# Fitting a nanobody to the helical face of MraZ

This site on the Flavobacteriaceae transcriptional regulator MraZ posed a problem of mixed chemistry. Greasy and charged side chains lay side by side on its helices and loops, so a binder had to cover the former without stranding the latter away from water or a partner.

Target sequence: MNLMGQYDCKADAKGRVTLPTALKNQLMPVINEDFVIKRAVFQKCLELYPKSEFDGLMLQVRAKRNISRDYDLFFRKFTAGMKKDVKVDSETGRLQIPKNLIEFAGIEKEVVLNAADDKIEIWDKDKYEAVLNESEDIYPDVAEKIFSNNGSDISQPGTTT

Starting nanobody: QVKLQESGGGLVQPGESLTLSCAVSVRITDDMILGWYRQAPGKQREMVASILNDGLTVYLDSVKGRFTVSRDNTKNTVKLQMNSLKPEDTAIYYCNAHDKWSPSLEDYWGQGTQVTVSS

Folding the sequences together gives this model.
């Protein structure tokens, strides 16, 4: 799945967001699936997945498990507060974000939706902008690491299958 | 109680094929990940192949293209077709079942079946 784009929207007082039409249209092949919403592992944002994409990610995560304290800690954080039966309304693009996830991400009113391949990140707008500003000083070093053969990323799907 | 029973192991020559089968004592659910692990002498147990309800699969890199995992929910079985076997594939092969949402310590394991690939 090749979701792309950054979108602004608003959360209402009950934690509901409406996906902009352009993003909803990208989701139409999967719009009638259940969705999974969870905490990001490395950032104070949320991740929204179609069930079909999340099942593939979960299979990869489970394939790497071992009996270790590090894996147990990772898996607990990976699944913390997750909700696996989220619906996106196919006509309106509306979805309900669970209250515990609103609180984790610090979502107040202004939301950024960042669509990236198999998922949509859901950010509080001020926090999103703060993270981008903080990373500007280290971005050249991070980009160099990613484009060298030294980098690895356990959150990346198994693209070499 | 979930019980897993493997069959189909044996001694074969390099390049030959084997099919492992695993009978699962309960109805296989949509959330179950079924699969095969192996343990060679002196090595840690490793995942060989896993399969989810909709046919999504993952394979150990060294067996990809040679091994195929499949499941039959109506017969409560999971199979591993092993083609082009190599001496490096010699191991005890274990059937595994777990719920994709459960912690890793809640896995169900078979007792294992020996696969030996000799010259």
């Amino acid at each position: 799945m090749n979701l792309m784009g950054q979108y602004d929207c608003k959360a209402d007082a009950k934690g509901r967001v409406t996906l902009p039409t352009a993003l909803k249209n990208q989701l139409m092949p999967v719009i009638n699936e259940d969705f999974v919403i969870k905490r990001a592992v490395f950032q104070k944002c949320l991740e929204l997945y179609p069930k079909s994409e999340f099942d593939g990610l979960m299979l990869q995560v489970r394939a790497k498990r071992n009996i270790s304290r590090d894996y147990d800690l990772f898996f607990r954080k990976f699944t913390a507060g997750m909700k696996k039966d989220v619906k996106v309304d196919s006509e309106t693009g509306r979805l309900q974000i669970p209250k515990n996830l609103i609180e984790f991400a610090g979502i107040e009113k202004e939301v950024v939706l960042n669509a990236a391949d198999d998922k949509i990140e859901i950010w509080d707008k001020d926090k999103y902008e703060a993270v981008l500003n903080e990373s500007e000083d280290i971005y050249p070093d991070v980009a160099e690491k990613i484009f060298s053969n030294n980098g690895s990323d356990i959150s990346q799907p198994g693209t070499t299958t | 109680q979930v019980k897993l029973q493997e069959s189909g192991g044996g001694l074969v020559q390099p390049g030959e094929s084997l099919t492992l089968s695993c009978a699962v004592s309960v109805r296989i659910t949509d959330d179950m990940i079924l699969g095969w692990y192996r343990q060679a002498p002196g090595k840690q147990r490793e995942m060989v192949a896993s399969i989810l309800n909709d046919g999504l699969t993952v394979y150990l890199d060294s067996v990809k293209g040679r091994f195929t995992v499949s499941r039959d929910n109506t017969k409560n079985t999971v199979k591993l077709q092993m083609n082009s076997l190599k001496p490096e594939d010699t191991a005890i092969y274990y059937c595994n079942a777990h719920d994709k949402w459960s912690p890793s310590l809640e896995d169900y394991w078979g007792q294992g079946t020996q696969v030996t690939v000799s010259s």

Numbering runs sequentially along each chain and follows no antibody scheme. All structures and binding effects here came from a prediction model, so they are presumably reasonable guesses, but none was measured. Each trial placed substitutions in the best binder so far, the incumbent.

## The helix and its charges

Trial 1 made L52M+V58Y+D99F. In CDR2, L52 had rested on the target's D55 and V58 on its L59 and A63, while D99 in CDR3 had a backbone hydrogen bond to its R62. Predicted affinity fell far below the incumbent's. No reliable binding arrangement emerged. Tyrosine may have crowded the helix, but any of the three substitutions could have been responsible.

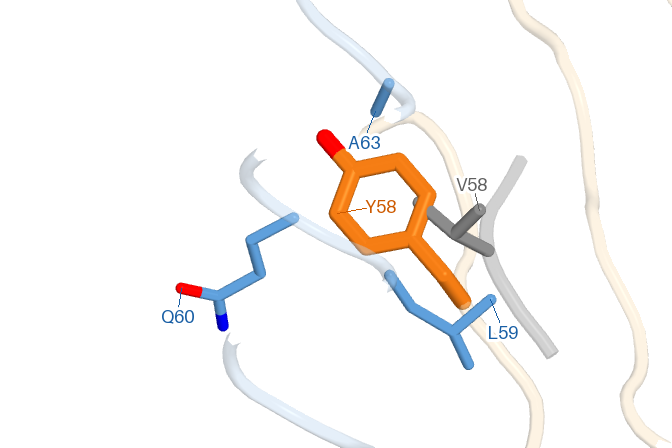
V58Y beside the target's L59, Q60 and A63, with the old side chain gray, the new one orange and target residues blue. In every panel, a dashed line is a polar contact in that particular model; the description keeps to bonds found in a majority of the models.

Trial 2 tested K100R in CDR3. The lysine had formed a salt bridge with the target's D55, lain against its M58 near the like-charged K51, and made a backbone hydrogen bond to its R62. The substitution was expected to weaken binding. The model could not place the binder with confidence. Since the charge was preserved, arginine's broader tip perhaps fitted poorly.

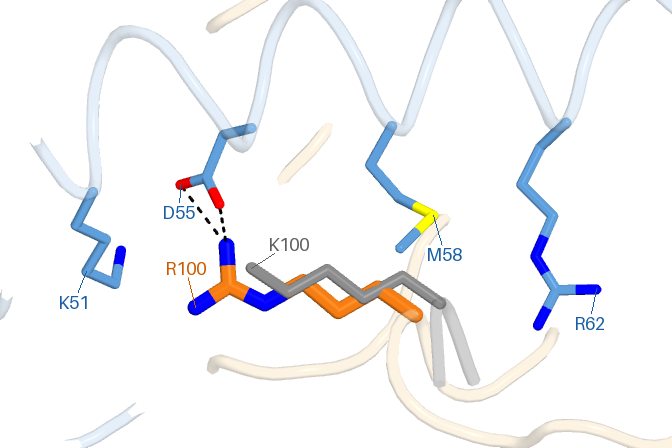
K100R with the target's K51, D55, M58 and R62.

Trial 3 tried K100N+D107Q, replacing that same lysine and a CDR3 aspartate that had paired with the target's R65. The binder was predicted to grip more loosely than the incumbent. Its position was again uncertain. Giving up two salt bridges at once was a plausible cause.

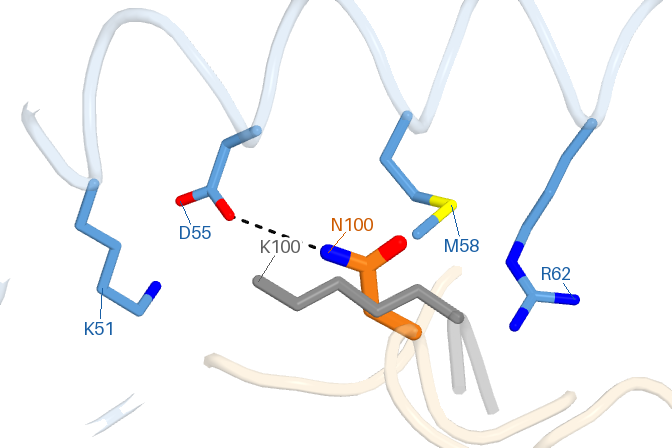
K100N with the target's K51, D55, M58 and R62.

## Between the target's R62 and F75

Trial 4 introduced T57I+H98Y. T57 in CDR2 had only grazed the target's L59, while H98 in CDR3 had leaned on its R62 and R65, hydrogen bonding to the latter. Computed affinity rose, and this variant became the incumbent.

The binder shifted. I57 remained peripheral, but Y98 lay against the target's R62 and F75. The binder's I33, W101 and L105 reached the target's M58, V36 and F75, respectively. In exchange, W101 left M58, and the binder's D99 and K100 lost their backbone bonds to R62. Broader nonpolar contact probably outweighed those losses, though neither substitution was tested alone.

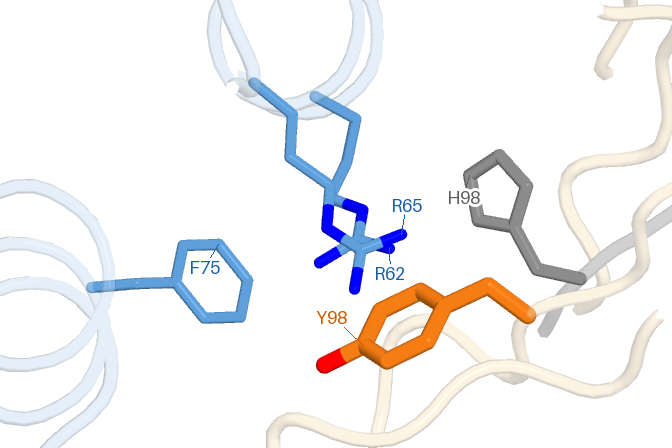
H98Y among the target's R62, R65 and F75.

Trial 5 made Y98F, removing the hydroxyl from the ring that touched the target's R62 and F75. This was expected to improve binding, and F98 was carried forward. The ring kept both partners, while the binder's W101 gained the target's K83 and L105 lost F75. The hydroxyl had no evident partner, so removing it may have spared the cost of burying a polar group.

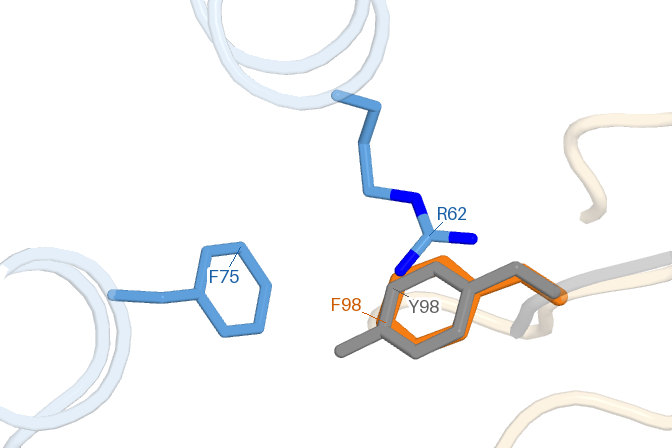
Y98F beside the target's R62 and F75.

## The CDR3 tip and its surroundings

Trial 6 combined S50I+W101K+L105P. S50 in CDR2 had brushed the target's L59. In CDR3, W101 had nestled among the target's V36, F54, M82, K83 and K84, and L105 had touched its T79. The modelled grip was far looser than the incumbent's, with no dependable placement. Swapping a broad ring for a positive charge beside two target lysines was the obvious suspect, though proline could also have distorted the loop.

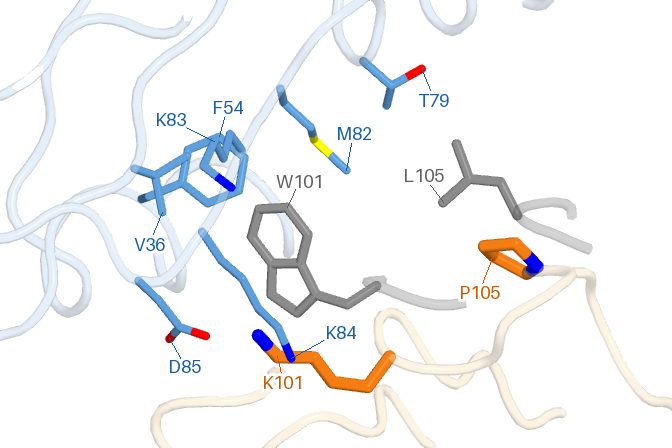
W101K+L105P laid onto the earlier design's pose, with the target's V36, F54, T79 and M82 through D85.

Trial 7 made D31S+S50G+K100N. In the incumbent, D31 in CDR1 bridged to the target's K51 and K84, S50 skimmed its L59, and K100 paired with its D55 beside M58. Predicted affinity decreased.

S31 made only faint contacts. N100 touched the target's F54 and M58 and hydrogen bonded to its D55 and, through the backbone, K84. Despite some new packing elsewhere, the binder's F98, W101 and L56 lost the target's F75, F54 and D55, respectively. The missing salt bridges and aromatic contacts likely outweighed the gains.

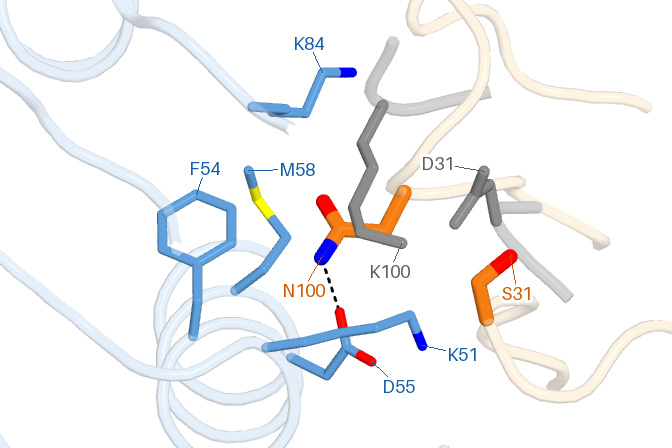
K100N and D31S with the target's K51, F54, D55, M58 and K84.

## Around the target's L59

Trial 8 tested I57W, where isoleucine had scarcely reached the target's L59. The substitution was expected to leave binding about as it was, and I57 stayed. Tryptophan made equally little contact, suggesting that bulk here added nothing to the interface.

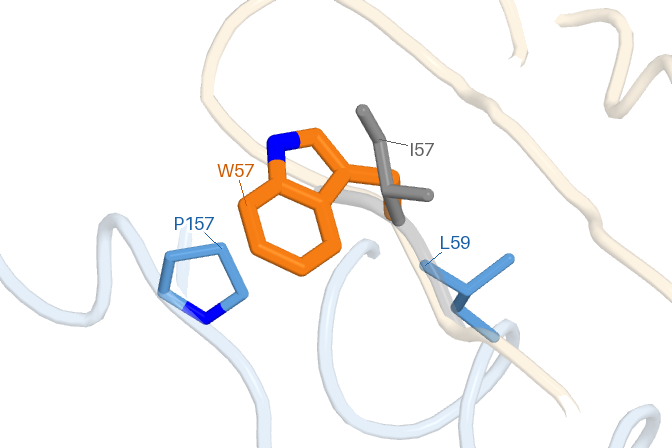
I57W with the target's L59 and P157.

Trial 9 paired S50Y+F98H, changing the serine at the edge of the target's L59 and the ring on its R62 and F75. The binder was predicted to hold much more loosely than the incumbent.

It shifted, with Y50 covering the target's L59, R62 and A63 and hydrogen bonding to R65. CDR3 regained backbone bonds to R62. However, H98 missed the target's F75, and the binder's D31, K100 and W101 lost the target's K51, M58 and K83, respectively. The new contacts apparently could not pay for those displaced.

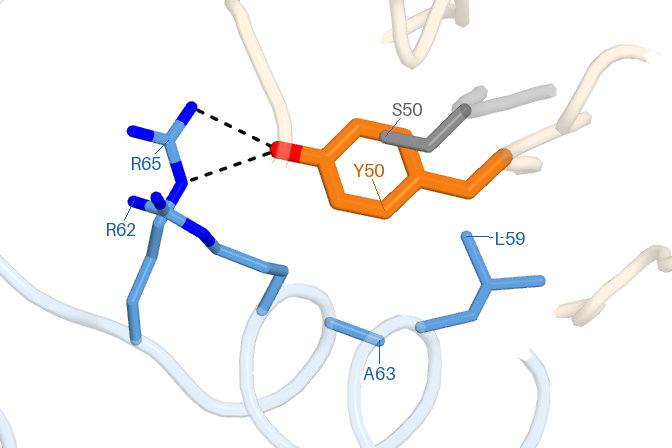
S50Y with the target's L59, R62, A63 and R65.

Trial 10 made I33H in CDR1, where isoleucine had packed against the target's M58 and L59. Computed affinity dropped sharply, and the model found no convincing complex. A flat, polar ring was probably a poor partner for those two greasy side chains.

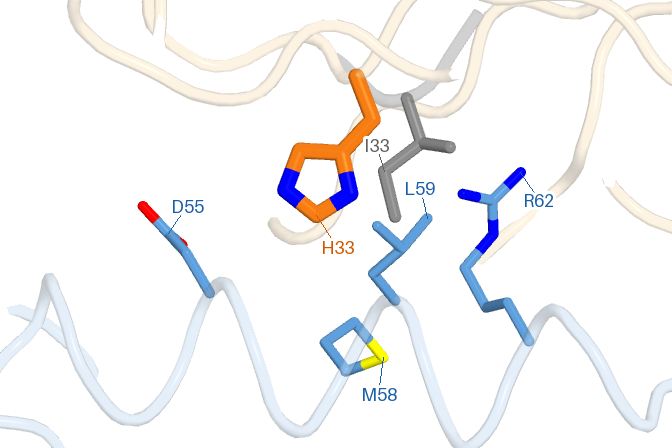
I33H with the target's D55, M58, L59 and R62.

## The CDR3 contact strip

Trial 11 tried K100R+W101M, replacing the lysine at the target's D55 and M58 and the tryptophan in the patch around its F54 and M82. The pair was expected to weaken binding greatly. No trustworthy arrangement resulted. K100R had already been unfavorable in the starting design, and methionine, although nonpolar, probably covered too little of the patch.

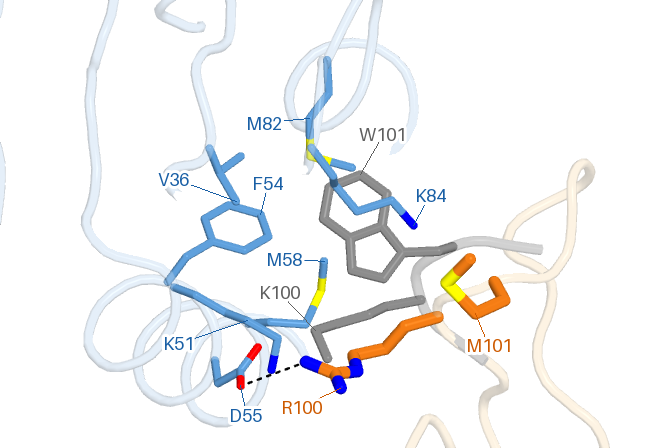
K100R+W101M with the target's V36, K51, F54, D55, M58, M82 and K84.

Trial 12 made F98K+L105G, changing the ring against the target's R62 and F75 and the leucine on its T79. The predicted grip was far weaker than the incumbent's, and the binder's position was unresolved. Lysine may have been repelled by the target's R62, while glycine may have left the loop too flexible.

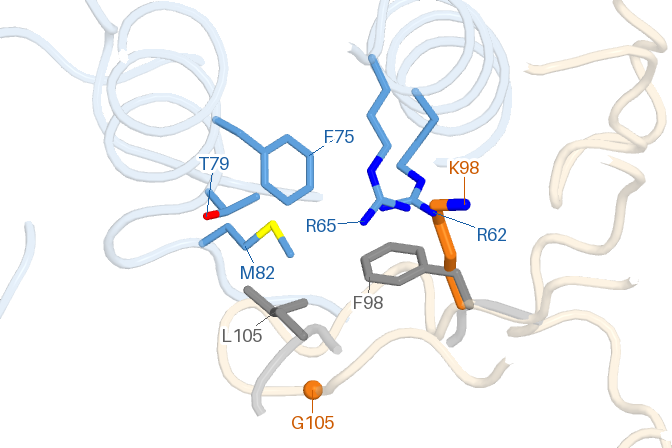
F98K+L105G laid onto the earlier design's pose, with the target's R62, R65, F75, T79 and M82.

Trial 13 tested F98W, enlarging the ring at the target's R62 and F75. Modelled affinity decreased steeply. W98 kept both contacts and added the target's M58. However, the binder's D31 lost the target's K51, W101 lost its K83, and L105 moved from its T79 to F75. The larger ring seemingly unsettled its neighbors.

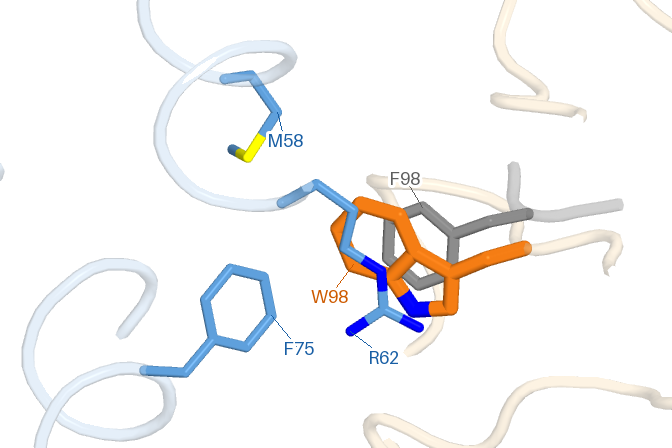
F98W with the target's M58, R62 and F75.

## The rim of the interface

Trial 14 combined L52I+I57V+D107A. L52 had lain on the target's D55, I57 had grazed its L59, and D107 had bridged to both its R62 and R65. These substitutions were expected to weaken binding. I52 added contact with the target's L59, V57 stayed marginal, and the binder's L56 left the target's G56. A107 hardly reached R62, making the lost salt bridges the likeliest cause.

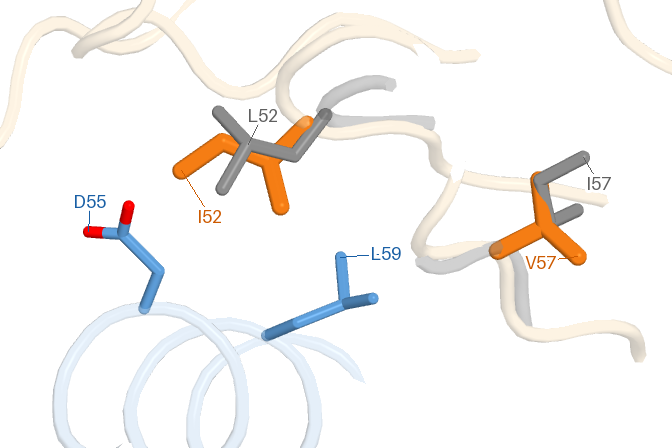
L52I and I57V with the target's D55 and L59.

Trial 15 made I51T+L105I. I51 in CDR2 had made little contact with the target's L59, whereas L105 had rested on its T79. The computed grip was looser than the incumbent's. T51 remained peripheral, I105 left T79 and merely brushed the target's R76, and W101 lost the target's K83. Isoleucine's branching may have suited the loop poorly, or threonine may have disturbed the nanobody's own packing.

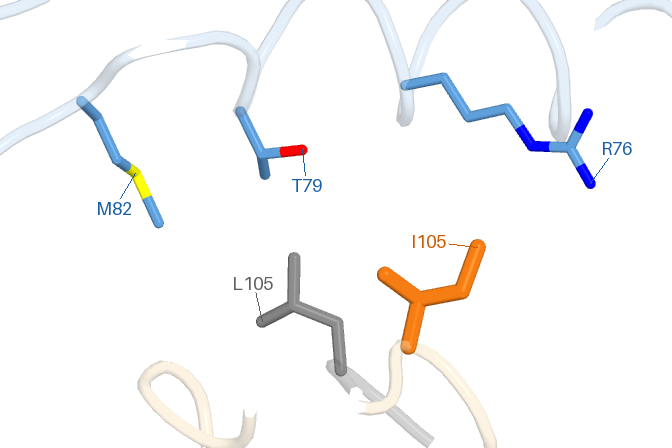
L105I with the target's R76, T79 and M82.

Trial 16 introduced G55R+K100Y+L105Q. G55 in CDR2 had no lasting contact, K100 had paired with the target's D55 beside its M58 and K51, and L105 had touched its T79. Predicted affinity increased, and all three substitutions were kept.

R55 also found no steady partner. Y100 packed against the target's F54 and M58 and hydrogen bonded to its D55, while Q105 both touched and hydrogen bonded to its T79. The binder's D31 now lay near the like-charged target D55. Tyrosine plausibly helped by combining broad packing with a polar bond and removing a positive charge near the target's K51, but no substitution could be credited alone.

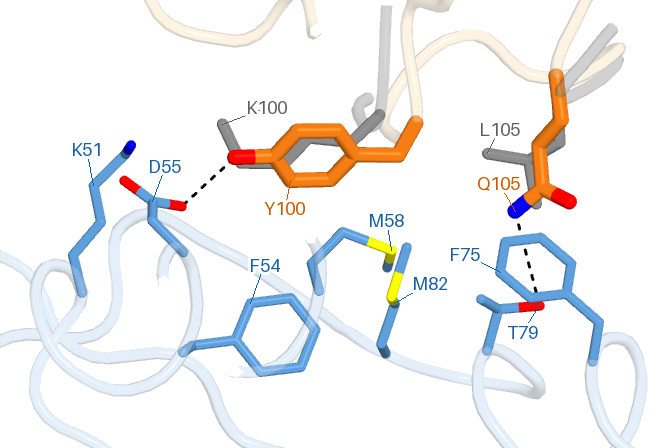
K100Y+L105Q with the target's K51, F54, D55, M58, F75, T79 and M82.

## What the target wanted

The best design carried G55R+T57I+H98F+K100Y+L105Q. It had a confidently modelled interface and was predicted to bind far better than the starting nanobody.

Final nanobody: QVKLQESGGGLVQPGESLTLSCAVSVRITDDMILGWYRQAPGKQREMVASILNDRLIVYLDSVKGRFTVSRDNTKNTVKLQMNSLKPEDTAIYYCNAFDYWSPSQEDYWGQGTQVTVSS

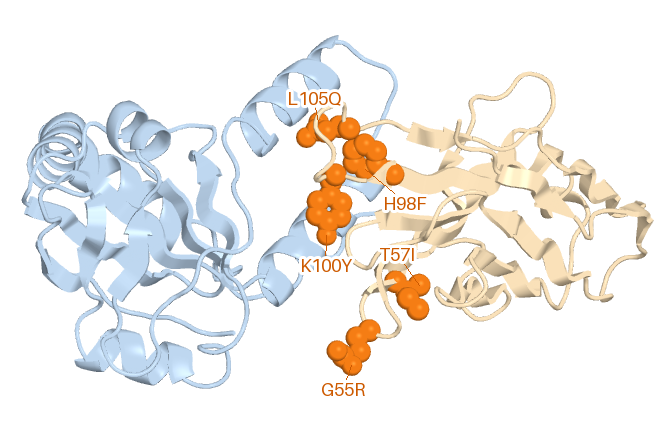
The final complex, with the target pale blue, the binder pale orange and side chains that differ from the start as orange spheres.

The predictions favored three aromatic side chains in CDR3: F98 against the target's R62 and F75, Y100 across its F54, M58 and D55, and W101 among its V36, F54, M82, K83 and K84. The binder's aliphatic I33, L52, L56 and V58 covered the helix. Around these, the binder's acidic D31 met the target's K51 and K84, D107 met its R62 and R65, and polar Q105 met its T79. Binder position 57 appeared tolerant.

The clearest things to avoid, each predicted to hurt on its own, were histidine at binder position 33, tryptophan at 98 and arginine at 100. Combined substitutions also argued, less directly, against replacing W101, putting histidine or lysine at 98, or removing either aspartate. Overall, the predictions favored closely fitted rings on the nonpolar patches, with complementary charges and hydrogen bonds around them.